# Side-chain changes in a minibinder against a Catenulispora oxidoreductase

The target was an NAD(P)-dependent oxidoreductase of the short-chain dehydrogenase/reductase (SDR) family from Catenulispora. The sequence used may represent only part of the protein.

Target sequence: MIDLSGKSAILTGGASGIGRATAAVLAELGAGVVIADLDAERGEEVAKEVGGVFVRCDVSRAADCDAVVAAAVAAHGGVDVLFNNAGIIRRSTVLDIAEDDWDLVMAVNVKSILLMSRRVVPLMAAAGGGSIVNTGSGWG

Starting 72-residue binder: MTFAELREAMEREARKAGAQVVALRQVEEPDYFTPNPQAVLVYVQNGRIHLKVFEGRSFEDILEHFKAALAS

The predicted pose of the binder on its target:
């Protein structure tokens, strides 16, 4: 069995769905896992289930993303895997969506990848590598 | 096909490609509008560990997406 002991992972959107399933898989393989999510109740529950660390995080806010990365470094010594999974859905078409809703969707679904990756990439480079996984078509 | 059958088929296809399925988990939270099955897979190919999310209209469709990933 592949063993990820000593590896450190950050999962945004880790309180449910794909993020929760990924956290369970990585923890089962021995990785240290940080769950980043706005939903503190569900996020802390997932963190307890997998033996990981929960950090409440709005991924559209740089300070929150910085805090997640700092927590992973403090708990696990670095970041080997970044799983960018946080996202929101608005039920408007492009023709009907208000600019503020568009900006929010872009900030959460797209800008967050930049905010998280820019903090993690230097750590991965200094450590000799790492993996960034983005969920969703076309980001991969 | 069932999820257990999907796992066995994925393991078989991985072996054909010289790869190994390490972990597979079904995402259990449904999509309320167009519920498509989703699975999180860790596999090793050519000495590299891959973490991927597969989605399809069915488990058979997910299997076809995995076969394509193995070939790329």

The site centred on a largely nonpolar helical face (target I18, A21, T22, V25, L26 and L29), with target I2 and F83 alongside and the charged target residues E28 and R42 nearby. The binder covered it with three strands and a loop. All structures and binding outcomes were computed, and none was measured. Each mutant was made from the best design so far, called the incumbent, and compared with it. All changes were in the binder.

## E29D

Binder loop residue E29, which formed a salt bridge with target R42, was shortened to aspartate. All told, the E29D variant was predicted to bind the target more strongly, and it became the incumbent. D29 paired with target R20 instead, lay against target S16 and G17, and hydrogen-bonded to the G17 backbone. The shorter side chain probably placed its carboxylate where it could use both a positive charge and a backbone donor.

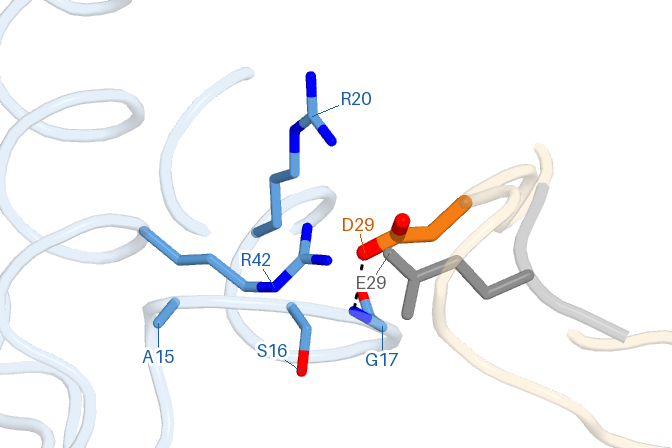
E29D near target A15, S16, G17, R20 and R42, with the old side chain gray, the new one orange and target residues blue. These views use one predicted model apiece and draw its polar contacts as dashes; the text goes by what most predictions agree on, which may be fewer bonds.

## V42Y

V42, on the binder's second strand, touched target L29 and was changed to tyrosine. After V42Y, the binder was expected to hold the target more loosely than the incumbent did. The ring reached target L4 as well as L29, but binder V22, R25 and L51 lost contact with target L29, A21 and T22, respectively. Among these neighbours, the extra bulk seemed to cost more packing than it added.

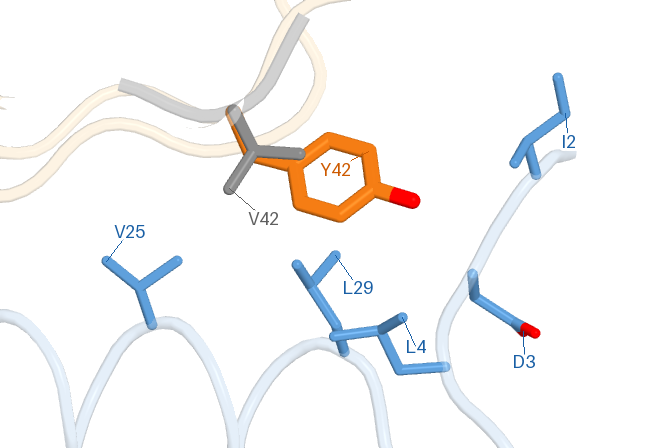
V42Y with target I2, L4, V25 and L29.

## V42W

The same valine, beside target L29, was replaced with tryptophan. By prediction, the V42W mutant should bind far less avidly than the incumbent. No reliable complex emerged, possibly because the indole was too large for the space.

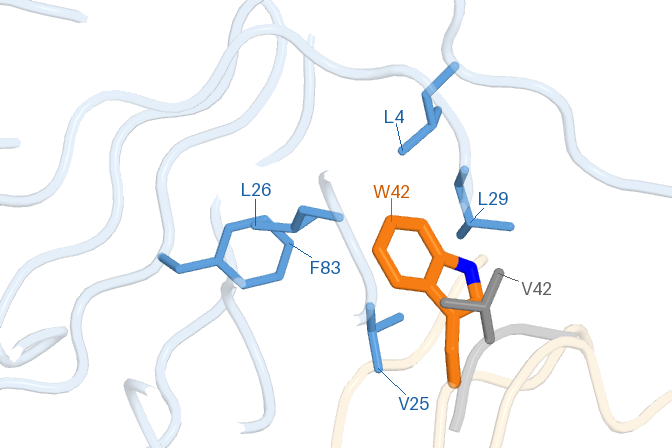
V42W with target L4, V25, L26, L29 and F83.

## L51D

L51, on the binder's third strand, rested against target T22, L26, F83 and V133 and was changed to aspartate. With L51D in place, the modelled binder appeared to underperform the incumbent by a wide margin. Its position on the target was uncertain. A carboxylate in this mostly nonpolar patch would probably shed water without finding a compensating partner.

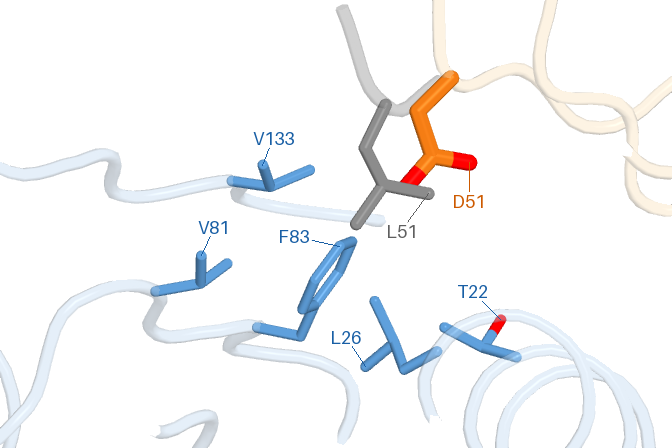
L51D with target T22, L26, F83 and V133.

## V27I

Binder loop residue V27, which lay against target G17 and I18, was enlarged to isoleucine. Overall, the V27I variant was computed to bind more weakly. I27 touched target I18 and A21, and the binder shifted. Its I49 left target I2 for K7 and made a backbone hydrogen bond to target S131, while its R25 lost target A21. The fit near the target glycine may have been too close for an extra carbon.

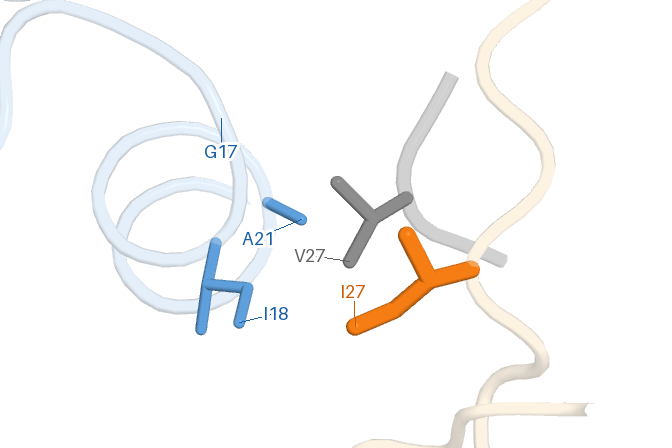
V27I with target G17, I18 and A21.

## A23F

A23, on the binder's first strand, contacted target L29 and was replaced with phenylalanine. After A23F, the predicted hold on the target was far looser than the incumbent's. The binder could not be placed with confidence, suggesting that a ring did not fit where a methyl group had met the helix.

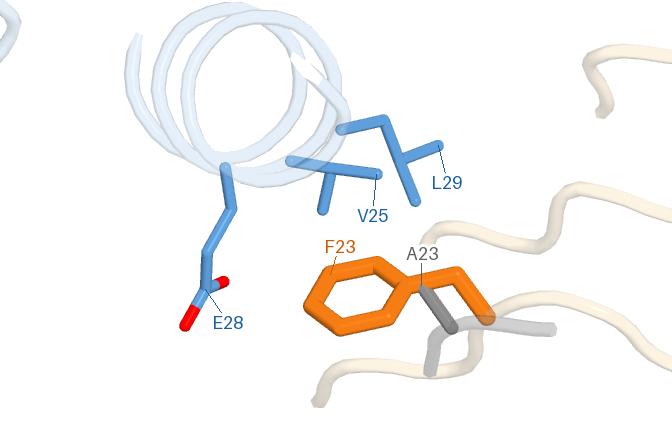
A23F with target V25, E28 and L29.

## R25I

R25, on the binder's first strand, lay across target A21, A24 and V25 and formed a salt bridge with target E28. It was changed to isoleucine. The R25I mutant was expected to bind much less avidly than the incumbent. It gave no dependable structure of the complex. A short, branched, uncharged residue presumably supplied neither arginine's reach nor its attraction to the acidic neighbour.

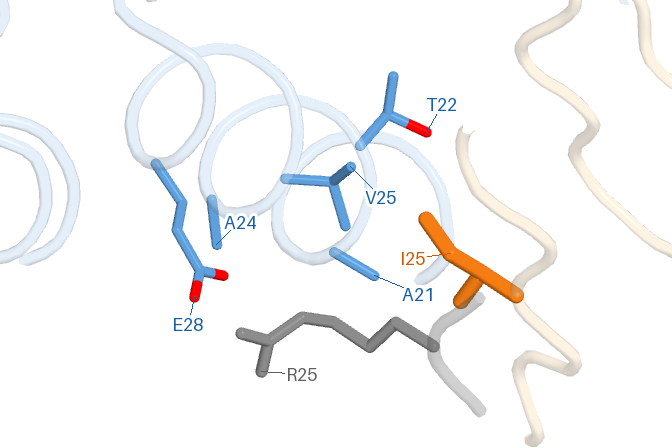
R25I with target A21, A24, V25 and E28.

## L51R

Binder L51, in contact with target T22, L26, F83 and V133, was changed to arginine. With L51R in place, the binder appeared in the calculations to fall far short of the incumbent. Its binding mode was unresolved. Since both charges fared badly, the patch probably required a nonpolar partner.

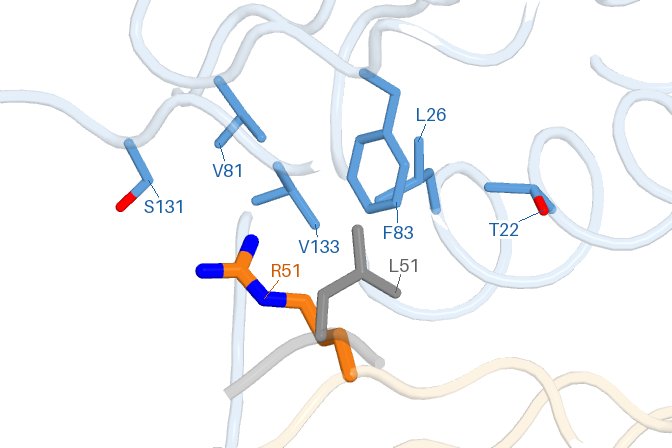
L51R with target T22, L26, F83 and V133.

## A23W+Y32W+F33K+V40A

Before these changes, binder A23 touched target L29, Y32 touched target G17, and second-strand V40 touched target A21, T22 and V25. Binder F33 had no steady contact in the incumbent. Taken together, the changes were predicted to weaken binding greatly. No trustworthy arrangement was found. Crowding at position 23 and lost packing at position 40 were plausible causes, but their effects could not be separated from the others.

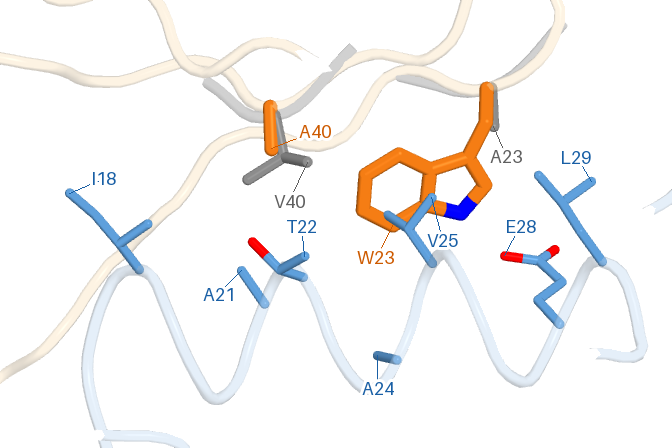
A23W and V40A laid onto the earlier design's pose, with target A21, T22, V25 and L29.

## R25Q

Binder R25, the partner of target E28, was changed to glutamine. After R25Q, the binder was modelled as holding on more loosely than the incumbent. Its contacts could not be assigned reliably. Polarity without arginine's length and charge was apparently insufficient.

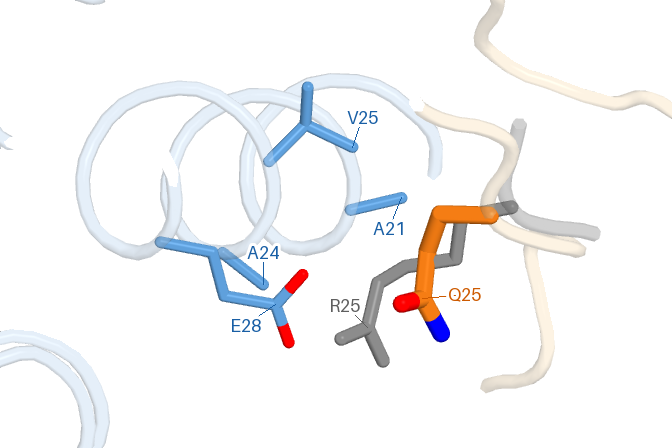
R25Q with target A21, A24, V25 and E28.

## R25F

The same arginine, spanning the target helix from A21 to E28, was replaced with phenylalanine. The R25F mutant was predicted to bind less avidly than the incumbent. The ring covered target A21, T22 and V25, but the salt bridge was gone and the binder moved. Binder Q20, R48 and I49 gained contacts with target I2, G128 and K7, respectively, while binder V40, V42 and I49 lost target T22, L29 and I2. Nonpolar packing alone seemed not to preserve the alignment.

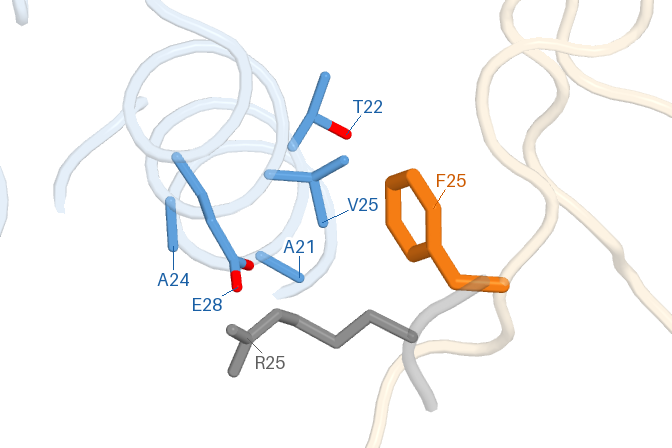
R25F with target A21, T22, A24, V25 and E28.

## V22G+V42Y+I49W+H65N

Binder V22 had touched target I2 and L29, V42 target L29, and third-strand I49 target I2. H65, in the binder's second helix, had no steady contact. With all four changes in place, the binder appeared in the model to outbind the incumbent, and replaced it.

G22 only grazed target E28 and L29, Y42 lay against target I2, L4 and L29, and W49 reached target V81 and S131. N65 made no lasting contact, and binder L51 lost target T22. Because V42Y alone had been unfavourable, its companions evidently mattered. Removing the V22 side chain may have made room for the ring, although no mutant isolated that pairing.

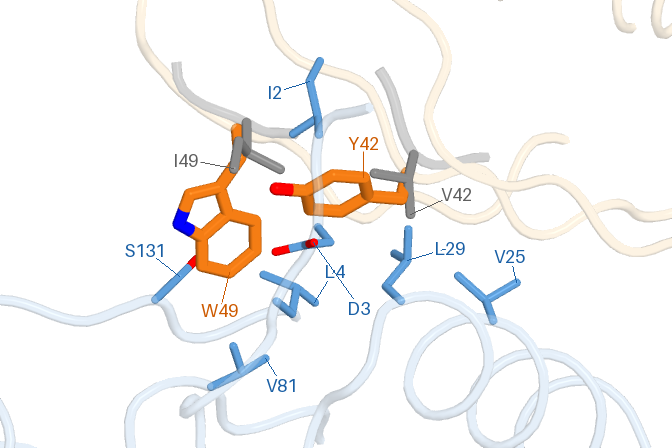
V42Y and I49W with target I2, L4, L29, V81 and S131.

## A23F+R25N+Q38R+V40A

All four binder positions faced the target helix: A23 met target V25 and L29, R25 bridged to target E28, Q38 touched target I18, and V40 covered target A21, T22 and V25. All told, this variant was computed to bind far more weakly. It had no well-defined placement. The result agreed with the earlier losses from A23F and from single replacements of R25, without singling out a cause.

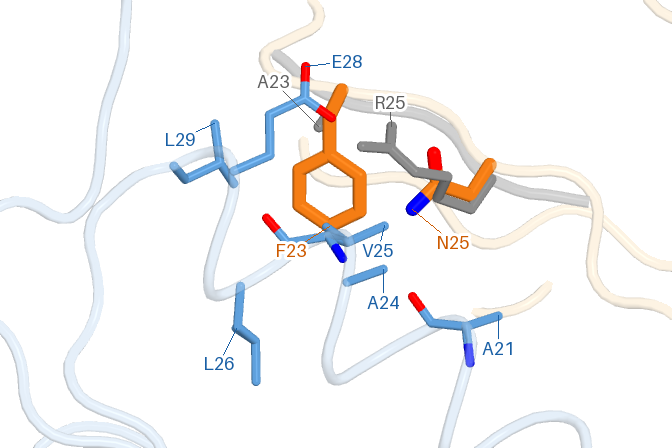
R25N and A23F laid onto the earlier design's pose, with target A21, A24, V25, E28 and L29.

## R25K+D31E+Y42V+L51I

In the incumbent, R25 paired with target E28, loop residue D31 hydrogen-bonded to target S16, Y42 covered target I2, L4 and L29, and L51 touched target F83. After these changes, the binder was expected to hold on about as tightly as the incumbent, which was retained.

K25 touched target A21 and A24 without the salt bridge, while E31 formed one with target R42. V42 met target I2, V25 and L29, and I51 met target L26. Binder D29 and Y32 gained packing around target G17, and binder W49 lost target S131. Gains and losses may have balanced, helped by the conserved chemistry at positions 25, 31 and 51.

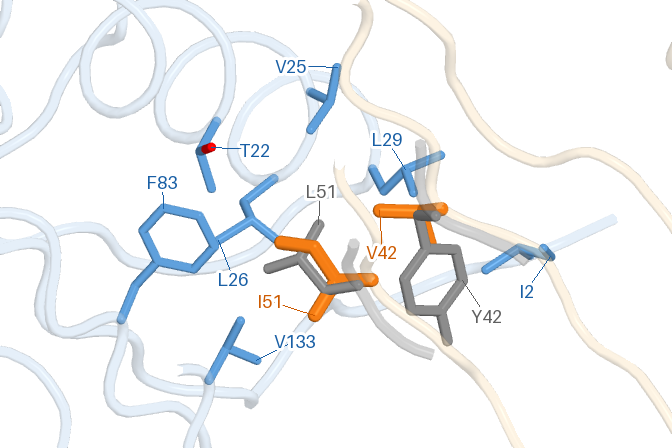
Y42V and L51I with target I2, V25, L26, L29 and F83.

## Y42H

Binder Y42, against target I2, L4 and L29, was changed to histidine. By prediction, the Y42H mutant should bind less avidly than the incumbent. H42 kept target I2 and L29 but lost L4, while binder Y32 gained target G17. The more polar imidazole probably suited these aliphatic residues less well.

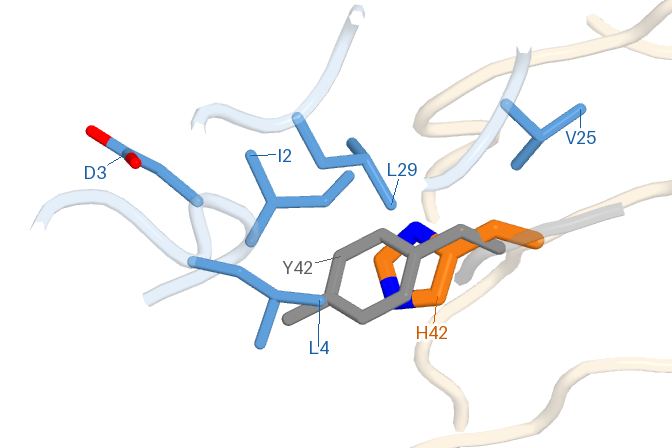
Y42H with target I2, L4, V25 and L29.

## F33G

Binder loop residue F33 had touched target R91 in the starting design but had no steady contact in the incumbent. It was changed to glycine. With F33G in place, the binder was predicted to outbind the incumbent, and the change was kept. G33 made no steady contact either, so direct interactions did not explain the gain. Binder Y32 acquired a hydrogen bond to the backbone of target G87, perhaps allowed by a more flexible loop, while binder Q38 lost target I18.

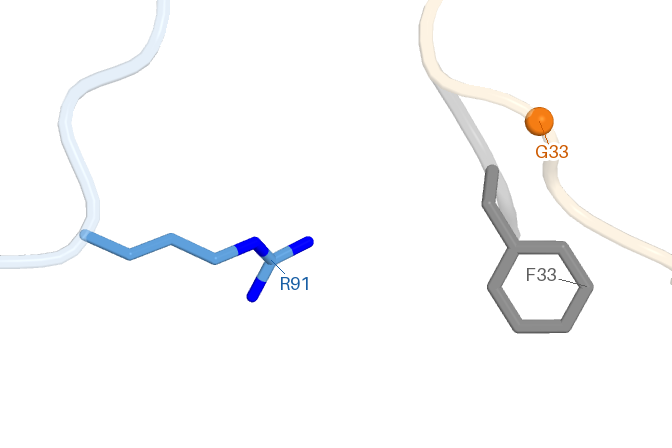
F33G with target R91.

## The final design

The best design carried V22G+E29D+F33G+V42Y+I49W+H65N. It was predicted to bind far better than the starting design, and its interface was modelled with confidence.

Final sequence: MTFAELREAMEREARKAGAQVGALRQVEDPDYGTPNPQAVLYYVQNGRWHLKVFEGRSFEDILENFKAALAS

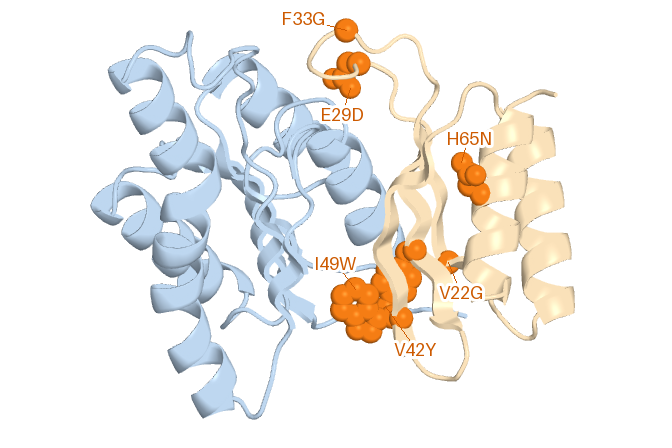
The final complex, with the target pale blue, the binder pale orange and side chains that differ from the start as orange spheres.

## What the target wants from a binder

The predictions favoured a nonpolar sheet face over the target helix. Binder A23 and V40 supplied compact side chains, V53 covered target I18, and L51 provided an aliphatic partner for target T22, L26 and F83. Binder Q20, Y42 and V44 gathered around target I2, although tyrosine was favoured only in the design that also introduced G22, W49 and N65.

At the polar margins, the predictions favoured a long, positive side chain at binder position 25, near target E28. Arginine formed the salt bridge, while lysine was tolerated without it in one combination. In the binder loop, the preferred arrangement had valine at 27, aspartate at 29 facing target G17 and R20, and glycine at 33, with D31 and Y32 hydrogen-bonding to target S16 and G87.

The changes to avoid, on these predictions, were charge at binder position 51, aromatic bulk at 23, neutral replacements at 25, isoleucine at 27, histidine at 42, and a large ring at 42 with its neighbours left unchanged.